Designing a minibinder against a DUF5063 protein

The starting design was an 88-residue minibinder that sat with its second and fourth helices against a largely acidic face of its target, a DUF5063 domain-containing protein from Bacteroidales.

Target sequence: MDERIYSKNIIEFVTVSAEYCAFIERTPELERDEFIDKIIKILPLLYLKATLLSPEEPEEEGYTERFVTESLYETIRLNMESLLGEDDNYLEVFQTDMKYSETPLAASISEGLADIYQDLKDFISIYRLGNEPQMLEALYICYENFVSYWGQQLVNVLRALHNIKYSPNDDEDDEDDDHCDCGHHHHHHTQSSHYTDIFGHQQGDDDIFDKLNDDVD

Starting binder sequence: GEVLSKTARKVLKKKLKQIAMDEEGLSPDDADAYADAKLQDYVNWGIIEFTDEDDDEQAEQAEEFFPEVTSFKEFRIALRRFLRFLAQ

Predicted complex (target, then binder):
Amino acid sequence: MDERIYSKNIIEFVTVSAEYCAFIERTPELERDEFIDKIIKILPLLYLKATLLSPEEPEEEGYTERFVTESLYETIRLNMESLLGEDDNYLEVFQTDMKYSETPLAASISEGLADIYQDLKDFISIYRLGNEPQMLEALYICYENFVSYWGQQLVNVLRALHNIKYSPNDDEDDEDDDHCDCGHHHHHHTQSSHYTDIFGHQQGDDDIFDKLNDDVD
Amino acid sequence: GEVLSKTARKVLKKKLKQIAMDEEGLSPDDADAYADAKLQDYVNWGIIEFTDEDDDEQAEQAEEFFPEVTSFKEFRIALRRFLRFLAQ
């Protein structure tokens, strides 16, 4: 038995990868809030399991084949885009990488989730075939892509999803003008756009006292 | 979204078309249409905005970011790197 491809950490990563892919494939069967409620739990677990990997570089290369076609990728992406609607677009914050730019970049949640899906689906499809040299190479490639690409994508998308799920949905008055008589104001919070402005949901704890106003009703 | 010149757009389209033919087996006409549709998706998402002006320097920069891209995944990764470069 080769611990390089059958260790507990690797088997657990395969398991969560399969759960992610199966969940994403069920997008047409889900409503928006249900999708968000579940994906926001899956992503942290996937991230955790990926960080526990330390695969060895394979001695030979070139065994792996692509499984996710562009047609499948676009089907998966379009299903999520349709479900998320206007919430699919967000402004991506680059911590260290923003040394090149003071301006965040526009990004798509469905594209980020589909990119992760493509890497995981290719990996688990090869892993399930049981050819150990191919499994080792596929695991290594998937992990290297986690480090160089989709790990950061996961964190960015998770932050965007957190903002969607936990932003106050306050269509009552904003608390700024309570002077006039307790709660008569119809201040439309969706207009304030400072939810989308909160790239500083990196200020998450601070946001609590800042944004909430009692009238999340 | 980042602003790209007409000449940079041609670089991106040429690469997308080649990938569509090589990786998905599309005919030249279908690959051409796919590449246009994909670029329009980026415009619709607000990631890119195209102008009608030529900018040969930007086109050369684009060539440097996409020279060995052979898959749509590699294209998406290269595009993000290029857009980060332009946003500085």

From the binder's second helix, Lys38 and Asp41 paired with target Glu74 and Arg77, respectively. From its fourth, Lys73, Arg76 and Arg80 reached target carboxylates including Glu111, Asp115 and Asp119. Every structure here was predicted, and every binding outcome was inferred from those predictions, not measured.

Trial 1 combined E24I/R76Q, in the first and fourth helices, and the predicted loss was large. Binder Glu24 had rested against target Glu70, while Arg76 had formed salt bridges with Glu70 and Asp115 and hydrogen bonds with Tyr73 and Gln118. The variant could not be placed reliably on the target. Neutral glutamine cannot replace those salt bridges, a plausible cause, although the substitutions were not tested separately.

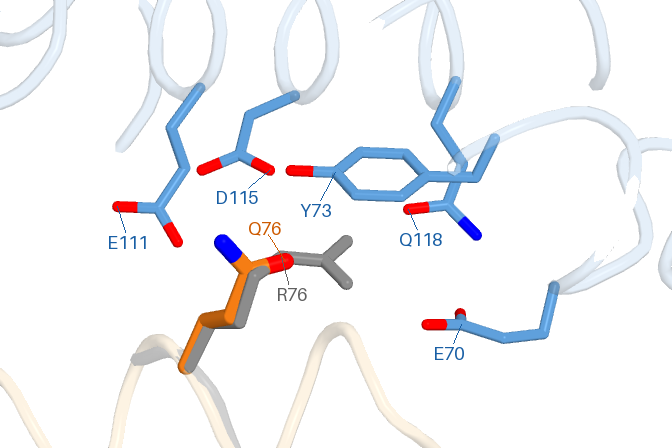
R76Q, with the variant laid onto the earlier pose, showing the old side chain in gray, the new in orange, and target Glu70, Tyr73, Glu111, Asp115 and Gln118 in blue. Dashes in these pictures mark polar contacts in a single prediction; only those that persist from model to model count as bonds in the text.

Trial 2 made I47M in a binder loop and came out ahead of the starting design in the prediction. Isoleucine had lain against target Ala106, whereas methionine brushed Ala106, Ala107 and Glu111. A flexible, unbranched chain may have fitted more easily, but such light contacts explained little. Met47 was carried forward.

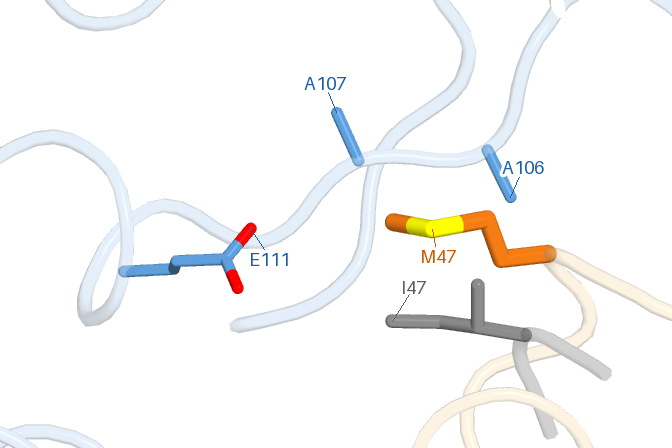
I47M beside target Ala106, Ala107 and Glu111.

In trial 3, R80E in the fourth helix made the modelled interaction much weaker than that of the best design so far. Arginine had formed a salt bridge with target Glu111 and a hydrogen bond with Tyr149. Glutamate only grazed Tyr149 and Gln153, and its negative charge was probably unwelcome near Glu111.

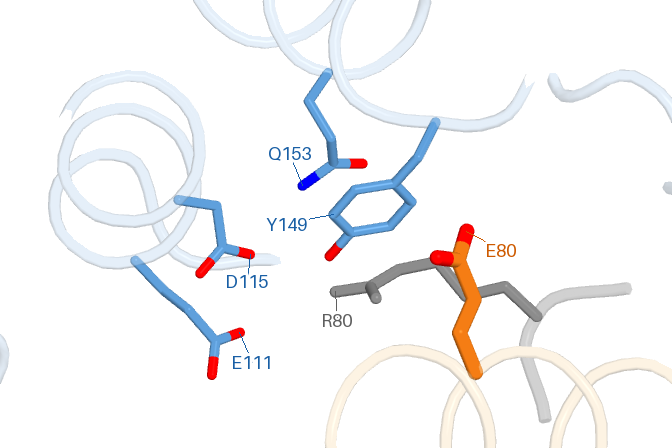
R80E with target Glu111, Asp115, Tyr149 and Gln153.

Trial 4 tried R80Y at the same position, and predicted affinity fell. Tyrosine preserved the packing against target Tyr149 and Gln153 but lost arginine's polar links to Glu111 and Tyr149. The salt bridge from binder Arg84 to target Glu92 also disappeared. Packing alone seemed insufficient here, and Arg80 stayed.

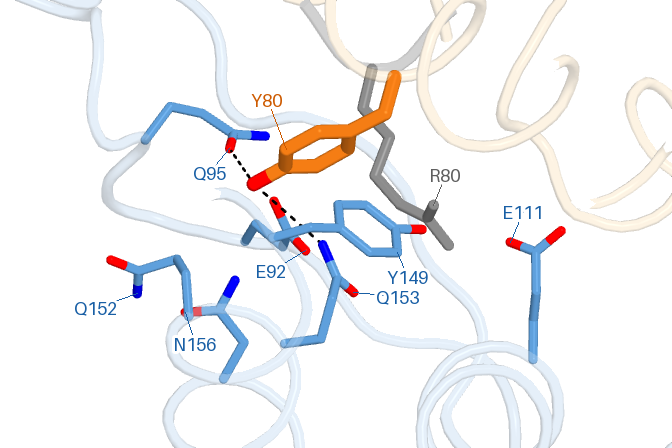
R80Y among target residues including Glu92, Glu111, Tyr149 and Gln153.

Trial 5 placed E2I in the first strand, and the predicted effect was positive. Glutamate had scarcely reached target Thr103, whereas isoleucine settled against Leu105. Exchanging an unpaired charge for a hydrophobic side chain probably helped shield that leucine from water. This variant became the best design so far.

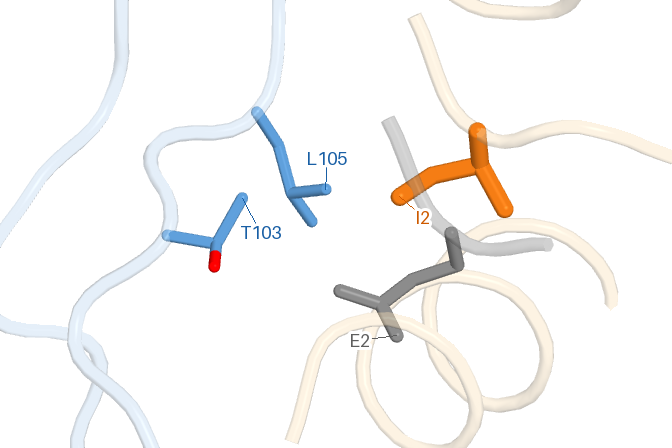
E2I near target Thr103 and Leu105.

Trial 6, K38A/I77L, came out far behind in the prediction. In the second helix, Lys38 had formed a salt bridge with target Glu74, despite lying near the positive Arg77, and alanine made no lasting contact. In the fourth, Leu77 met target Tyr149 as isoleucine had. Elsewhere, binder Leu83 gained packing against Leu105, and Arg76 lost its packing against Glu111. The missing salt bridge was the likeliest cause, though the pairing left that uncertain. Neither substitution was kept.

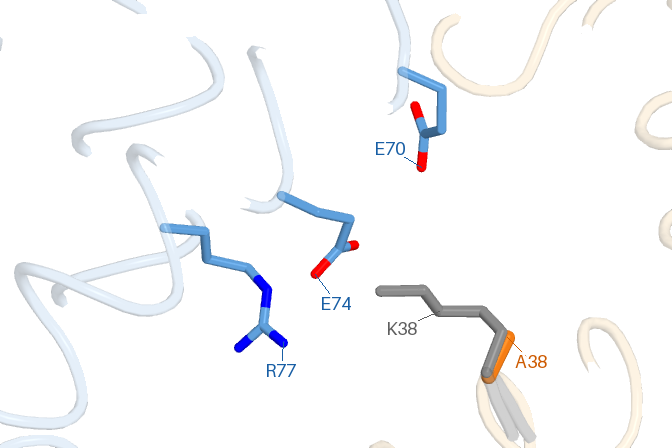
K38A with target Glu70, Glu74 and Arg77.

Trial 7 introduced L83F in the fourth helix and gave a predicted loss. Leucine had only skimmed target Leu105, while phenylalanine pressed against it, and binder Arg80 gained packing against target Glu111. These added contacts did not explain the loss, a reminder that more contact need not mean a better design. Leu83 remained.

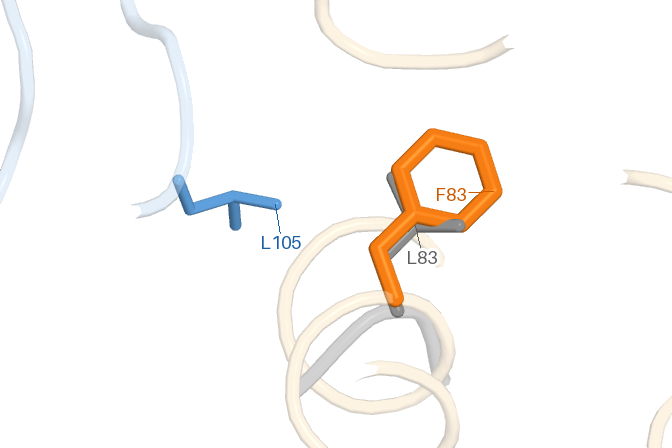
L83F beside target Leu105.

With K73H in trial 8, also in the fourth helix, predicted affinity fell sharply. Lysine had lain along target Gln118 and formed a salt bridge with Asp119. Histidine touched and hydrogen-bonded to both, but it is shorter and usually neutral, which suggested that the charge pair mattered. Binder Arg76 also lost its packing against target Glu111, while Arg84 gained a hydrogen bond to Gln153. Lys73 was retained.

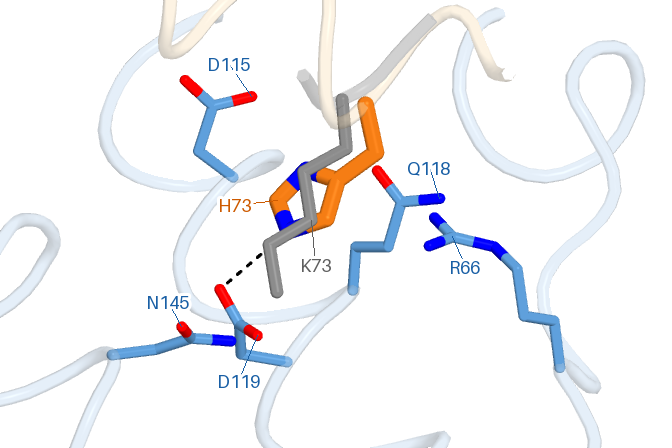
K73H among target residues including Asp115, Gln118 and Asp119.

Trial 9 joined a loop substitution to one in the second helix, L26E/K38Y, and the predicted effect was strongly negative. Binder Leu26 had nestled against target Ile198 and Phe199, hydrophobic partners poorly suited to glutamate, which found no stable contact. Tyr38 gave up the salt bridge to target Glu74 and only brushed Glu70. Among other shifts, binder Tyr42 gained a hydrogen bond to Glu111, and Glu24 lost its packing against Glu70. Either substitution could have done the damage, and both were discarded.

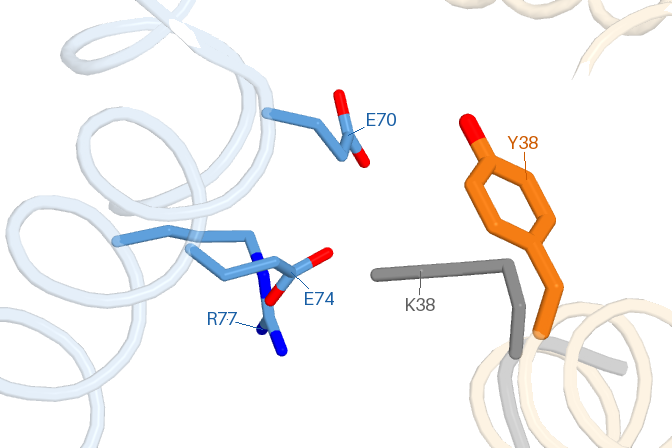
K38Y with target Glu70, Glu74 and Arg77.

In trial 10, D41F in the second helix produced a large predicted loss. Aspartate had formed a salt bridge with target Arg77 while sitting near the like-charged Glu74. Phenylalanine instead leaned on Arg77, and binder Trp45 lost its own contact with that residue. Neither removing the like-charge pairing nor a new salt bridge from binder Lys38 to target Glu70 appeared to compensate, so Asp41 stayed.

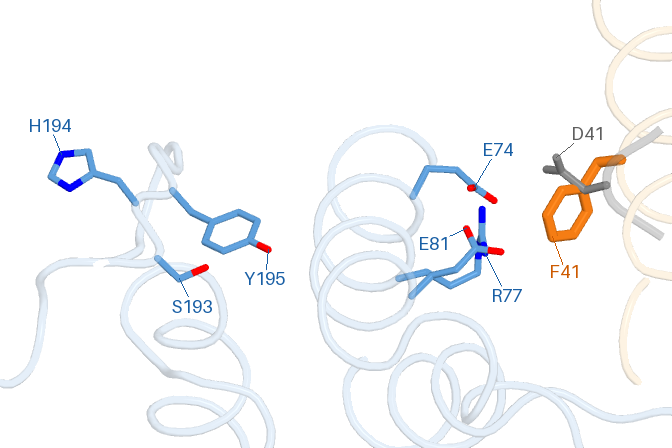
D41F among target residues including Glu74, Arg77 and Glu81.

Trial 11 returned to the fourth helix with R80T, and the modelled interaction got weaker. In the best design so far, Arg80 formed salt bridges with target Glu92 and Glu111 and a hydrogen bond with Tyr149. The short threonine kept only the packing against Tyr149, and binder Arg84 slipped off target Leu105. As with tyrosine, lost polar contacts were the likely reason, and the substitution was dropped.

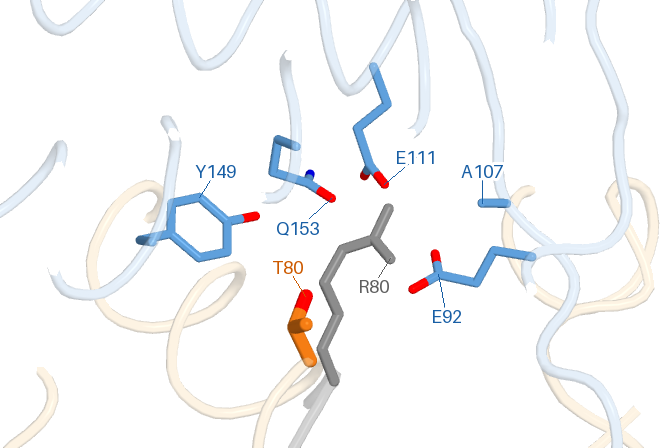
R80T among target residues including Glu92, Glu111, Tyr149 and Gln153.

Trial 12 made F50I in the second strand and left predicted affinity about unchanged. Neither side chain engaged the target consistently, which fitted the outcome. Target Leu105 exchanged partners, losing binder Ile2 and Arg84 and gaining Leu83, so that patch seemed to tolerate more than one arrangement. The substitution was not adopted.

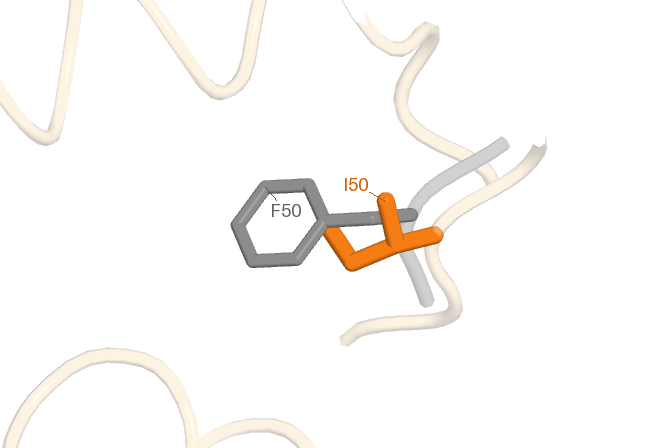
F50I, with no target residue near enough to be drawn.

Trial 13 combined E24M/W45R, in the first and second helices, and predicted affinity rose. Met24 lost glutamate's contact with target Phe199 but still lay against Glu70, now without a negative charge. Trp45 had touched target Arg77, Ser108 and Glu111 and hydrogen-bonded to Glu81, whereas Arg45 formed a salt bridge with Glu111 despite the nearby positive Arg77. Binder Lys38 gained a salt bridge to Glu70, although Glu23 came close to that same acid and Arg80 lost its packing against Tyr149. A better overall charge match plausibly explained the gain, but neither substitution could be credited alone. Both were carried forward.

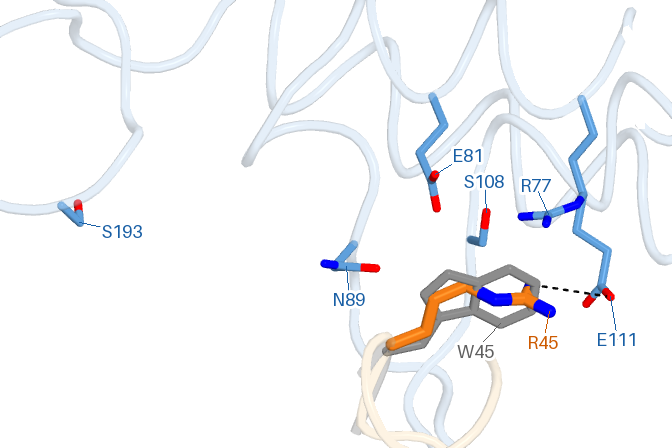
W45R among target residues including Arg77, Glu81, Ser108 and Glu111.

Trial 14, Y34K in the second helix, came out roughly level in the prediction. Tyrosine had touched and hydrogen-bonded to target Glu70. Lysine formed a salt bridge with Glu74 instead, while binder Arg76 picked up one with Glu70. The exchange apparently balanced out, and Tyr34 was kept.

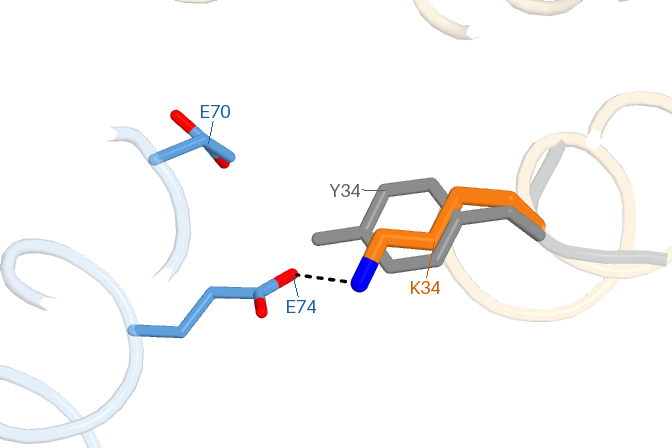
Y34K beside target Glu70 and Glu74.

Trial 15 tested R80H in the fourth helix, and the predicted effect was about neutral. Arginine, by then, formed salt bridges with target Glu111 and Asp115 and rested on Gln153. Histidine hydrogen-bonded to Glu111 and lay against Tyr149. Unlike glutamate, tyrosine and threonine, it preserved a polar link to Glu111, which may have been enough. It was also tested with binder Arg45 already pairing with Glu111, so the comparison was imperfect. Arg80 remained.

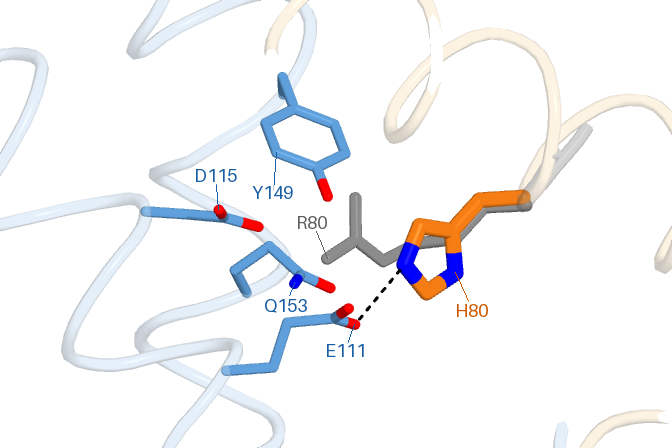
R80H with target Glu111, Asp115, Tyr149 and Gln153.

The best design overall came from trial 13 and carried E2I/E24M/W45R/I47M. It finished far ahead of the start in the prediction, with a confidently modelled interface.

Final binder sequence: GIVLSKTARKVLKKKLKQIAMDEMGLSPDDADAYADAKLQDYVNRGMIEFTDEDDDEQAEQAEEFFPEVTSFKEFRIALRRFLRFLAQ

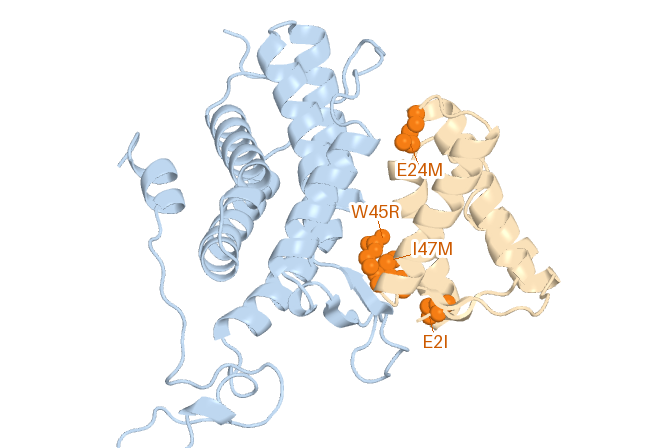
The final complex, with the target in pale blue, the binder in pale orange and the side chains that differ from the start as orange spheres.

Taken together, the predictions favored a binder that answered this acidic face with long, positive side chains: Lys38 toward target Glu70 and Glu74, Lys73 toward Asp119, Arg76 toward Asp115, and Arg45 toward Glu111. Of these, only Lys73 was tested alone. Binder position 80 appeared to need a polar link to Glu111, from arginine or, in the final background, histidine. Position 41 called for the opposite charge, an aspartate facing target Arg77.

Around those charge pairs, the predictions favored nonpolar binder residues: Ile2 against target Leu105, Met47 by Ala106 and, alongside Arg45, Met24 in place of an acid next to Glu70. Positions 34 and 50 tolerated the substitutions tried. The changes to avoid were an acid at position 80, phenylalanine at 83, and trading the salt bridges at 38, 41, 73 or 76 for neutral side chains, even ones that still touched the target.